User: How can a binder grip a site that mixes greasy side chains, positive charges and exposed backbone? My target is an Fe-S cluster protein from the Parcubacteria group, and I have a 94-residue minibinder.

Target sequence: MSFYREKILDHYSNPRNAGVLQDADCAHHLDNPLCGDAIDVFVKLRDNKIVDIAFQAGGCAISIAAMSMLSEKVKGMSRDAVLKLSEDDIIALLGIPLTMSRIKCGTLGLNALQSAIQKYDKQRTTKNSRS

Starting binder: DEEEEEFEEELDIIDKVAREFRRAFRRLRRNEKGELSEEIIKEIFKMVVKRNLKKLRKFYPDMSEEEFVEFFFRIFVRNNGGDDYFRFFFLLLQ

Modelled complex:
């Protein structure tokens, strides 16, 4: 418990990869106006892999901490592997039992990241079909 | 178990402060036109921290009121864009 609590609080107060990417290949914004959570995710891709990522977030502690941990996990991962990540992977990153409502806060960043990649894939498919 | 419940309470006070900041900021925006400054933002955090100080100190007994203000200001303003803390405000308003 103490190790995982300390890890969550550290990622909340000192989030890794916080900020923006000026040269991002794709980006996406999600919010939940009912709870006030919001996130922007910025991704740079090369050769089907995530080579850089940044995010800005406002909201609950778990949404910020989970996105911080996720941002470290996904660097170097293939685009396809990231698209297969699920809520169970967020639960594994957090490493402690939390209420379902907090777990759902933790998935906001994953959903934004996956939406950014899906939007990029759609744009590339459209360009290829034209050429 | 008791450690899990205590951590949930710790997360609750952190998130309560965040919600109260958003509510107070939204109310200020409706009543004030124009200027958003670092000083105004910090005054909002001072008000919210003072209102919650007893419970915050239950979990962080060694932090002063001013340290709590700087802690939340850093998390919600400075961390979310480096030099672009006005963008963070738009995230809070959405």
């Amino acid at each position: 418990m103490s190790f995982y609590r300390e890890k969550i609080l550290d990622h909340y107060s000192n989030p890794r990869n916080a900020g923006v990417l000026q040269d991002a290949d794709c980006a996406h914004h999600l919010d939940n106006p009912l709870c006030g959570d919001a996130i922007d995710v910025f991704v740079k891709l090369r050769d089907n892999k995530i080579v850089d990522i940044a995010f800005q977030a406002g909201g609950c502690a778990i949404s910020i901490a989970a996105m911080s941990m996720l941002s470290e996990k996904v660097k170097g991962m293939s685009r396809d592997a990231v698209l297969k990540l699920s809520e169970d992977d967020i639960i594994a990153l957090l490493g402690i039992p939390l209420t379902m409502s907090r777990i759902k806060c933790g998935t906001l960043g994953l959903n934004a990241l996956q939406s950014a990649i899906q939007k990029y894939d759609k744009q590339r498919t459209t360009k290829n079909s034209r050429s | 178990d008791e450690e899990e419940e205590e951590f949930e309470e710790e997360l609750d006070i952190i998130d309560k402060v965040a919600r109260e900041f958003r509510r107070a900021f939204r109310r200020l925006r409706r009543n004030e036109k124009g200027e958003l400054s670092e000083e105004i933002i910090k005054e909002i955090f001072k008000m919210v921290v003072k209102r919650n100080l007893k419970k915050l100190r239950k979990f962080y007994p060694d932090m002063s009121e001013e340290e709590f203000v700087e802690f939340f200001f850093r998390i919600f303003v400075r961390n979310n864009g480096g030099d672009d803390y006005f963008r963070f405000f738009f995230l809070l308003l959405q």

Advisor: It has to cover nonpolar surface while giving partners to the polar groups it buries. The structures here are computed, so every effect on binding is a prediction rather than a measurement. Each design edits the best binder so far, the template, and is compared with it.

User: What happens with Phe7 to Glu, Phe72 to Tyr and Gln94 to Asn?

Advisor: The combination is predicted to be very damaging. In the template, Phe7 on helix 1 nestles among the target's Arg5, Ile8, Leu9, Ile96 and Leu98, while the other two positions only graze the target. No reliable complex emerges, plausibly because a carboxylate is costly to bury in that greasy pocket.

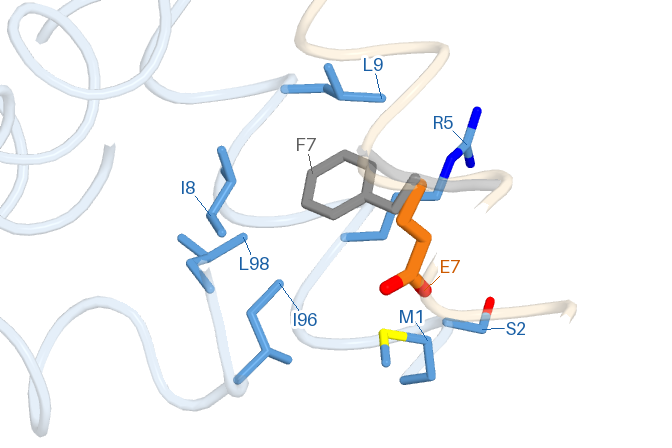
Phe7 to Glu is overlaid on the template's pose near target Ile8, Leu9 and Ile96, with the old side chain gray, the new orange and target residues blue. Throughout, dashed lines are the polar contacts of just the one model drawn; the discussion ignores those that don't recur across predictions.

User: And Gly82 to Lys with Asp83 to Thr?

Advisor: This pair is predicted to be helpful, and the design becomes the template. Neither loop position holds a lasting contact before or after. The binder's Glu8 gains packing against target Arg102, but the contacts leave the benefit largely unexplained.

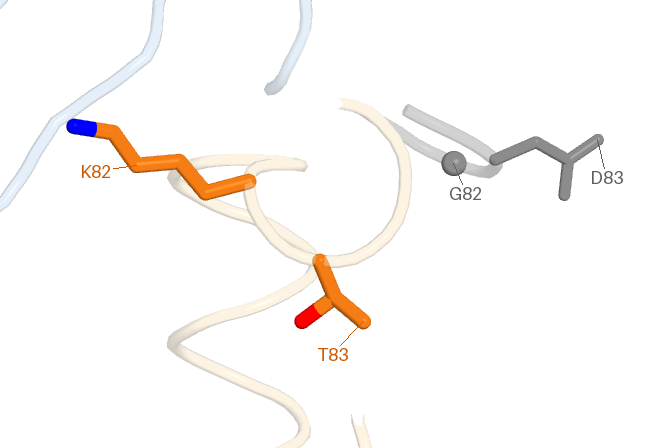
Gly82 to Lys and Asp83 to Thr, with the old binder overlaid on the new pose and no target residue close enough to draw.

User: What about Phe7 to Asp, Leu11 to Tyr, Asp12 to Met and Ile14 to Phe?

Advisor: Together they are predicted to be severely harmful. The original helix 1 residues fill the greasy pocket, touch target Ile62 and Tyr12, and form a salt bridge with target Arg102. The variant has no dependable placement. Buried charge, extra bulk and the missing ion pair could each contribute.

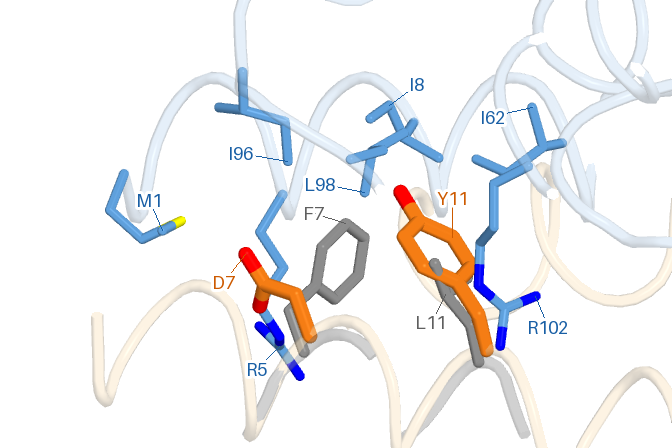
Phe7 to Asp and Leu11 to Tyr, overlaid on the template's pose near target Ile8, Ile62 and Arg102.

User: How do Glu10 to Val, Arg22 to Trp, Arg78 to Leu and Asn79 to Tyr fare?

Advisor: They are predicted to be highly damaging. On helix 3, Tyr79 reaches well beyond Asn79's contact with target Ile64, hydrogen bonding to the target backbone at His11 and Tyr12. However, Val10 gives up a salt bridge to target Arg5, Leu78 loses a hydrogen bond to target Asn14, and Trp22 finds no steady partner. The new contacts apparently cannot repay those polar losses.

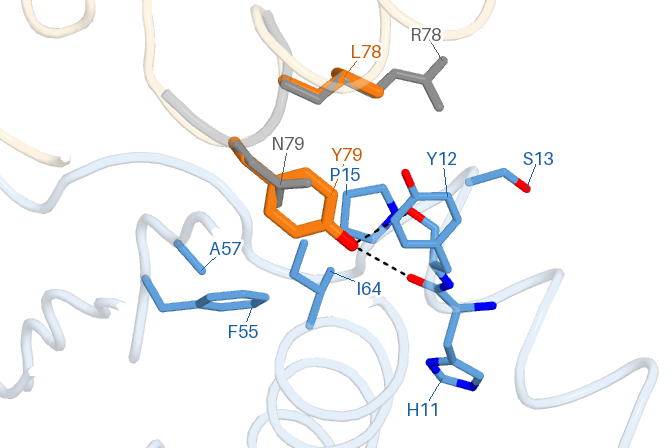
Asn79 to Tyr and Arg78 to Leu beside target His11, Tyr12, Pro15 and Ile64.

User: Suppose the edits are Glu10 to Ala and Asn79 to Gly.

Advisor: That is predicted to be very harmful. Ala10 cannot pair with target Arg5, Gly79 has no side chain to rest on target Ile64, and the binder shifts. Its Glu3 picks up Arg5 instead, which seems insufficient compensation.

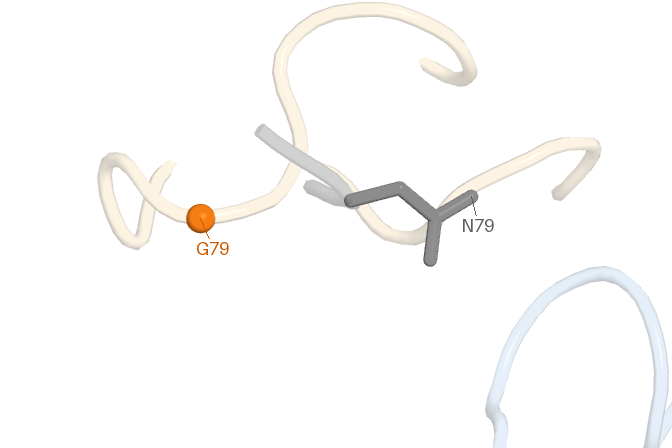
Asn79 to Gly, with the old binder overlaid on the new pose and no target residue within drawing range.

User: What about Lys42 to Arg, Arg78 to Asn and Asn79 to Gln?

Advisor: These are predicted to be advantageous, and all enter the template. Asn78 keeps the hydrogen bond to target Asn14 and adds one to the Ser13 backbone. Gln79 retains target Ile64, lies against target Tyr12 and Pro15, and bonds to the Tyr12 backbone. Amides both donate and accept hydrogen bonds, which probably suits this exposed backbone. Position 42 on helix 2 makes no lasting contact either way.

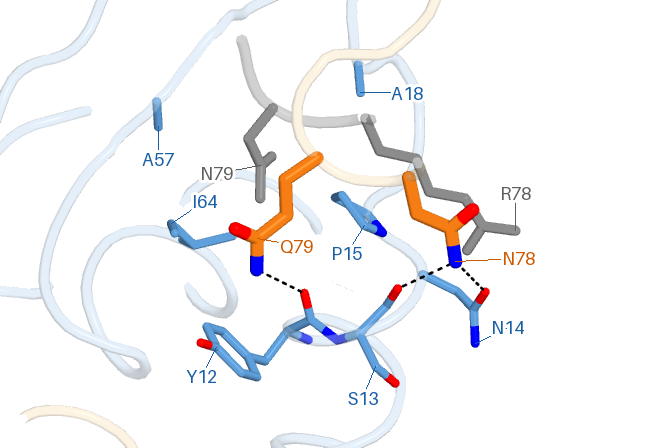
Asn79 to Gln and Arg78 to Asn with target Tyr12, Ser13, Asn14 and Pro15.

User: And Glu4 to Leu, Glu8 to Tyr, Asp15 to Thr and Arg74 to Gln?

Advisor: The set is predicted to be helpful and carries forward into the template. Leu4 extends Glu4's contact with target Pro97 to Met1 and Ile96. Tyr8 surrenders a salt bridge to target Arg102 but still leans on it, and bonds to the target's Pro97 backbone. Thr15 also loses its Arg102 pairing while keeping target Cys60 and the Ala61 backbone. Position 74 stays unengaged.

The binder shifts, bringing its Ala18 onto target Gly59 and its Arg19 to target Cys35 and Asp37. Better nonpolar coverage and the new salt bridge with Asp37 may explain the gain, though no single edit can be credited.

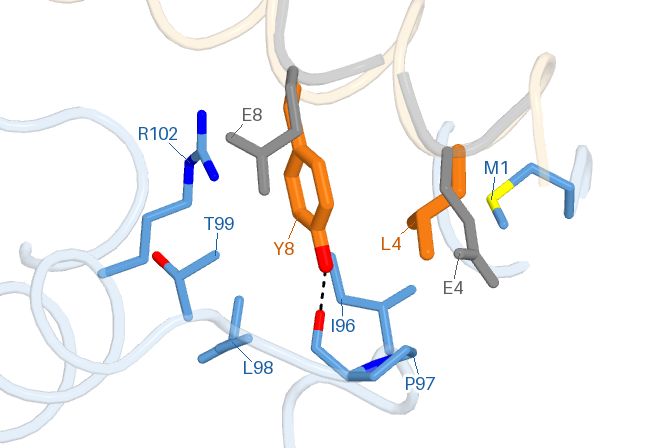
Glu8 to Tyr and Glu4 to Leu near target Met1, Ile96, Pro97 and Arg102.

User: What do Glu10 to Asp and Leu92 to Phe do?

Advisor: They are predicted to be severely damaging, leaving no trustworthy complex. Asp keeps Glu10's charge but may be too short to reach target Arg5. Alternatively, Phe may crowd the spot where Leu92, on helix 4, brushes target Ala57 and Gly58.

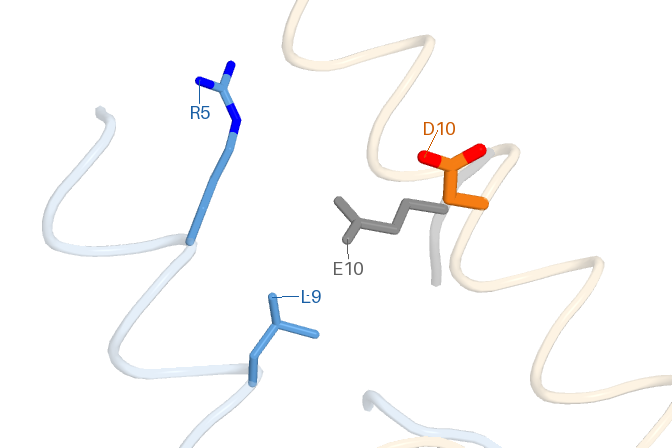
Glu10 to Asp beside target Arg5 and Leu9.

User: How about Leu11 to Met with Arg22 to Ala?

Advisor: This design is predicted to be harmful. Met11 adds target Ile8 and Ala61 to the existing Ile62 contact, but Ala22 abandons Arg22's hydrogen bond to the target's Gly36 backbone and its packing against Gly58. That loss may outweigh the gain.

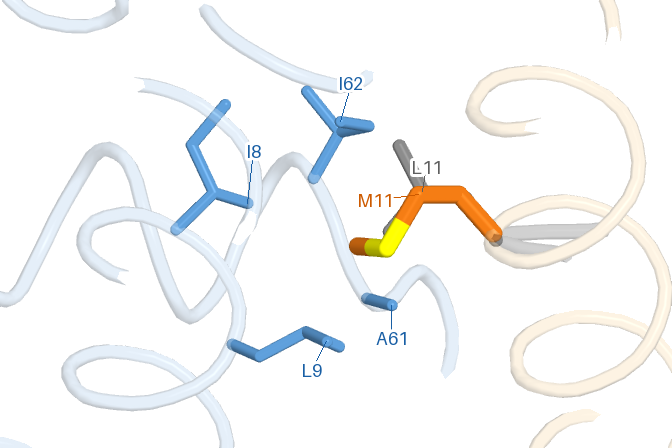
Leu11 to Met among target Ile8, Leu9, Ala61 and Ile62.

User: And Arg19 to Glu with Asn78 to Gln?

Advisor: The pair is predicted to be damaging. Reversing the charge at position 19 removes the salt bridge to target Asp37 and probably repels it. Gln78 touches target Asn14 without Asn78's hydrogen bonds. The binder also moves, and its Arg22 lets go of target Gly36.

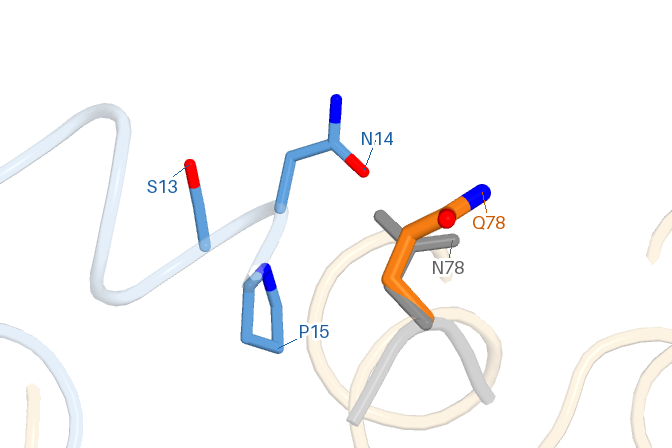
Asn78 to Gln beside target Ser13, Asn14 and Pro15.

User: What follows from Leu4 to Asn, Arg19 to Leu and Gln94 to Arg?

Advisor: The result is predicted to be harmful. Asn4 loses target Ile96, and Leu19 trades target Cys35 and Asp37 for Gly59. Arg94 gains a hydrogen bond to target His29 and a salt bridge to Asp40, but contacts from a potentially mobile chain end may be worth less than those sacrificed.

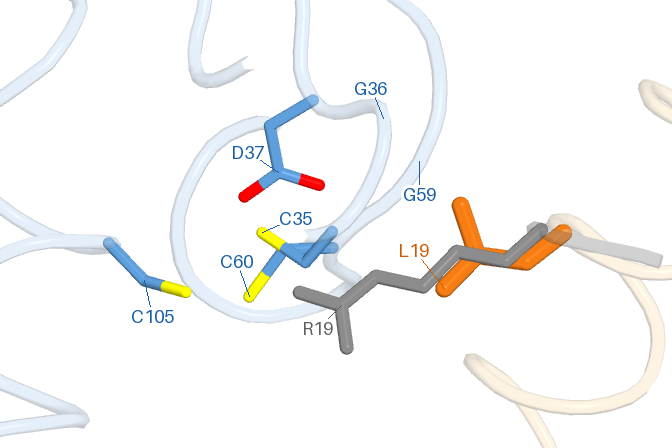
Arg19 to Leu near target Cys35, Asp37 and Gly59.

User: Consider Asn78 to Gln, Asn80 to Glu and Leu92 to Ala.

Advisor: These edits are predicted to be damaging. In a shifted pose, Gln78 rests on target Pro15 instead of bonding to Ser13 and Asn14. Position 80 loses its backbone hydrogen bond to target Gln56, Ala92 falls out of contact, and the binder's Gln79 releases target Tyr12. Disruption of helix 3's hydrogen bonds is a likely cause.

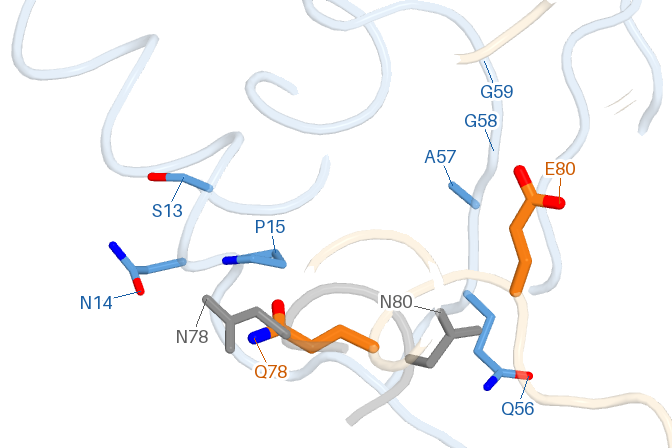
Asn78 to Gln and Asn80 to Glu with target Asn14, Pro15 and Gln56.

User: What about Ala18 to Ser and Phe88 to Leu?

Advisor: Jointly they are predicted to be harmful. Ser18 exchanges packing against target Gly59 for a hydrogen bond to Tyr12, while Leu88 on helix 4 loses the ring's contact with target Gln56. The binder shifts and its Asn78 stops bonding to target Asn14, so the overall fit seems to suffer.

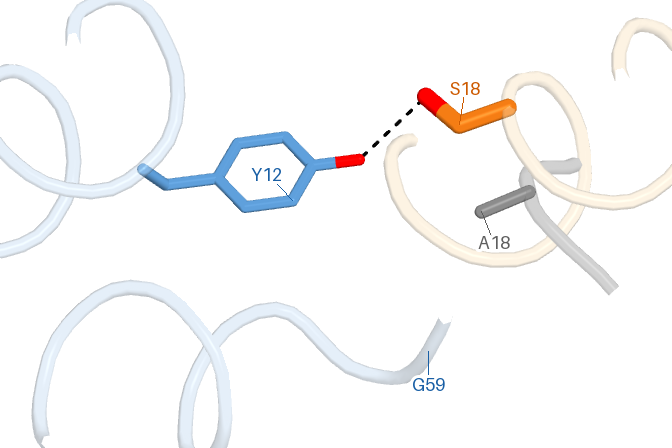
Ala18 to Ser with target Tyr12 and Gly59.

User: And Tyr8 to Arg with Glu10 to Lys?

Advisor: That is predicted to be highly damaging, with no credible bound arrangement. Tyr8 lies against target Arg102 and Glu10 pairs with target Arg5, so both edits put positive charge opposite positive charge. Repulsion is a reasonable inference.

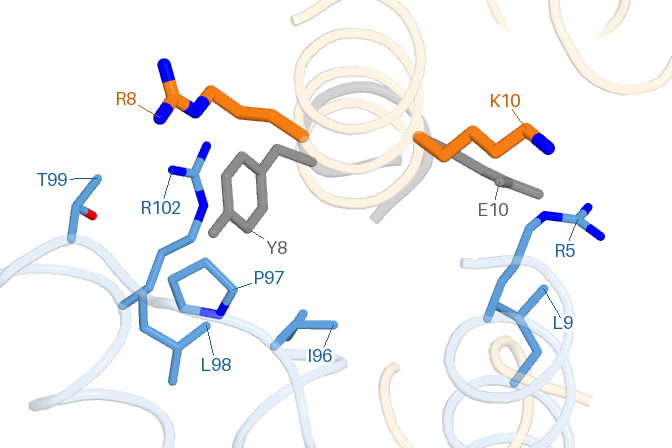
Tyr8 to Arg and Glu10 to Lys, overlaid on the template's pose near target Arg5, Pro97 and Arg102.

User: How does Leu4 to Phe with Phe88 to Leu fare?

Advisor: It is predicted to be very harmful. Phe4 touches the same target residues as Leu4, Leu88 again loses target Gln56, and the binder's Ala18 leaves target Gly59. These modest contact changes do not explain so large a drop.

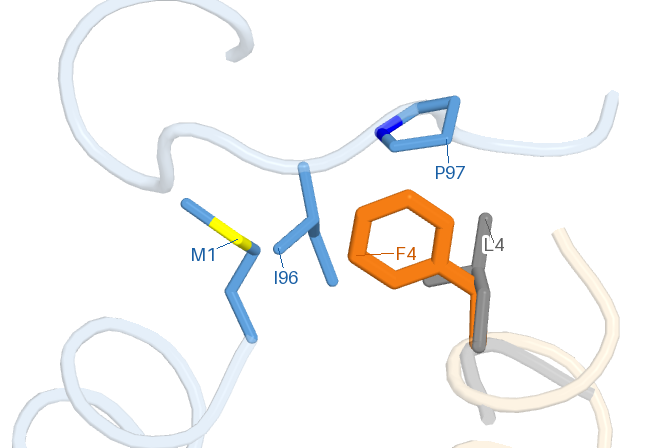
Leu4 to Phe beside target Met1, Ile96 and Pro97.

User: What of Asp12 to Ile, Ala18 to Ile, Phe88 to Trp and Gln94 to Glu?

Advisor: The set is predicted to be severely damaging, and its placement is unreliable. Ile12 cannot replace Asp12's salt bridge to target Arg102. Larger residues at 18 and 88 may also crowd target Gly59 and Gln56, whereas Gln94 has only a glancing contact with target His29 to lose.

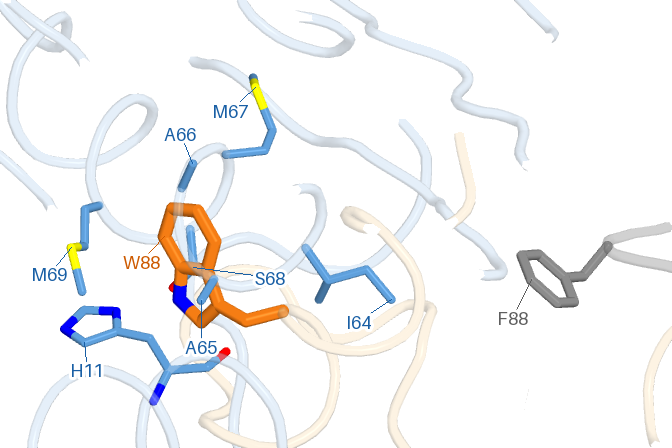
Phe88 to Trp, overlaid on the template's pose near target His11, Ile64 and Met67.

User: And Glu3 to Trp, Phe7 to Thr and Leu92 to Trp?

Advisor: These are predicted to be strongly harmful. Thr7 keeps only target Arg5, probably leaving the greasy pocket underfilled. As the binder shifts, position 3 moves from target Met1 to Ile96, apparently a poor substitute, and Trp92 finds no stable contact.

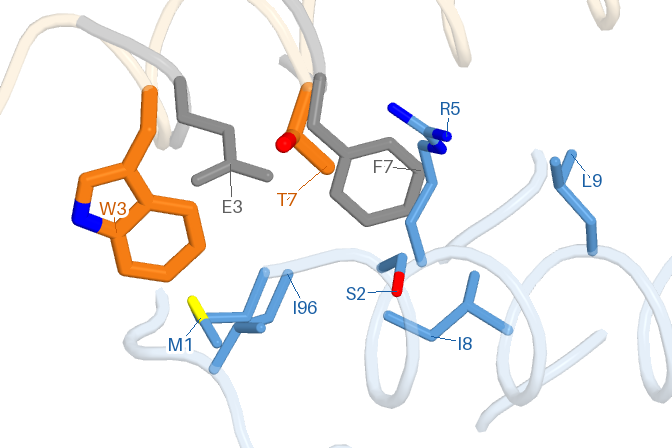
Phe7 to Thr and Glu3 to Trp near target Met1, Arg5, Ile8 and Ile96.

User: What happens with Phe7 to Val and Gln79 to Thr?

Advisor: This design is predicted to be very damaging. Val7 is nonpolar, yet in the shifted complex it touches only target Met1. Thr79 still meets target Tyr12 and Ile64 but loses Pro15 and the backbone hydrogen bond. Both replacements may simply be too short.

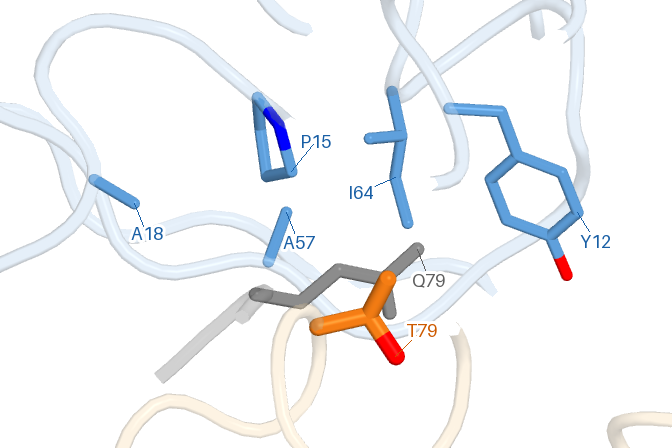
Gln79 to Thr among target Tyr12, Pro15 and Ile64.

User: Which design is best overall, and what does this target want?

Advisor: The best combines Glu4 to Leu, Glu8 to Tyr, Asp15 to Thr, Lys42 to Arg, Arg74 to Gln, Arg78 to Asn, Asn79 to Gln, Gly82 to Lys and Asp83 to Thr. It is predicted to be far better than the start, with a confidently modeled interface.

Final binder: DEELEEFYEELDIITKVAREFRRAFRRLRRNEKGELSEEIIREIFKMVVKRNLKKLRKFYPDMSEEEFVEFFFQIFVNQNGKTDYFRFFFLLLQ

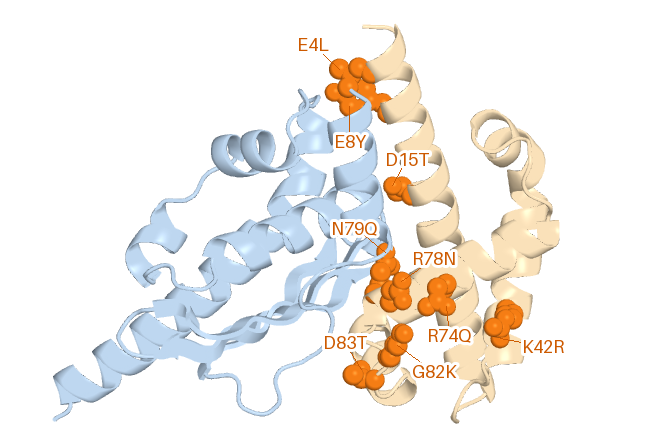
The whole final complex, with the target pale blue, the binder pale orange and side chains that differ from the start as orange spheres.

Because the edits come in groups, preferences at single positions remain inferences. On binder helix 1, the predictions favor Phe7 in the pocket around target Ile8, Leu9 and Ile96, supported by nonpolar Leu4, Leu11 and Ile14. They favor complementary charges, with Glu10 facing target Arg5, Asp12 facing target Arg102 and Arg19 facing target Asp37. Tyr8, Thr15 and Arg22 supply hydrogen bonds to the target backbone, and small Ala18 fits against target Gly59.

On helix 3, they favor amides of the appropriate length, Asn78 and Gln79, along the target's Tyr12 to Pro15 stretch, while Asn80 and helix 4's Phe88 meet target Gln56. They disfavor charged or small residues at position 7, replacing Glu10, placing like charges opposite each other, and gaining packing at the expense of these salt bridges and hydrogen bonds.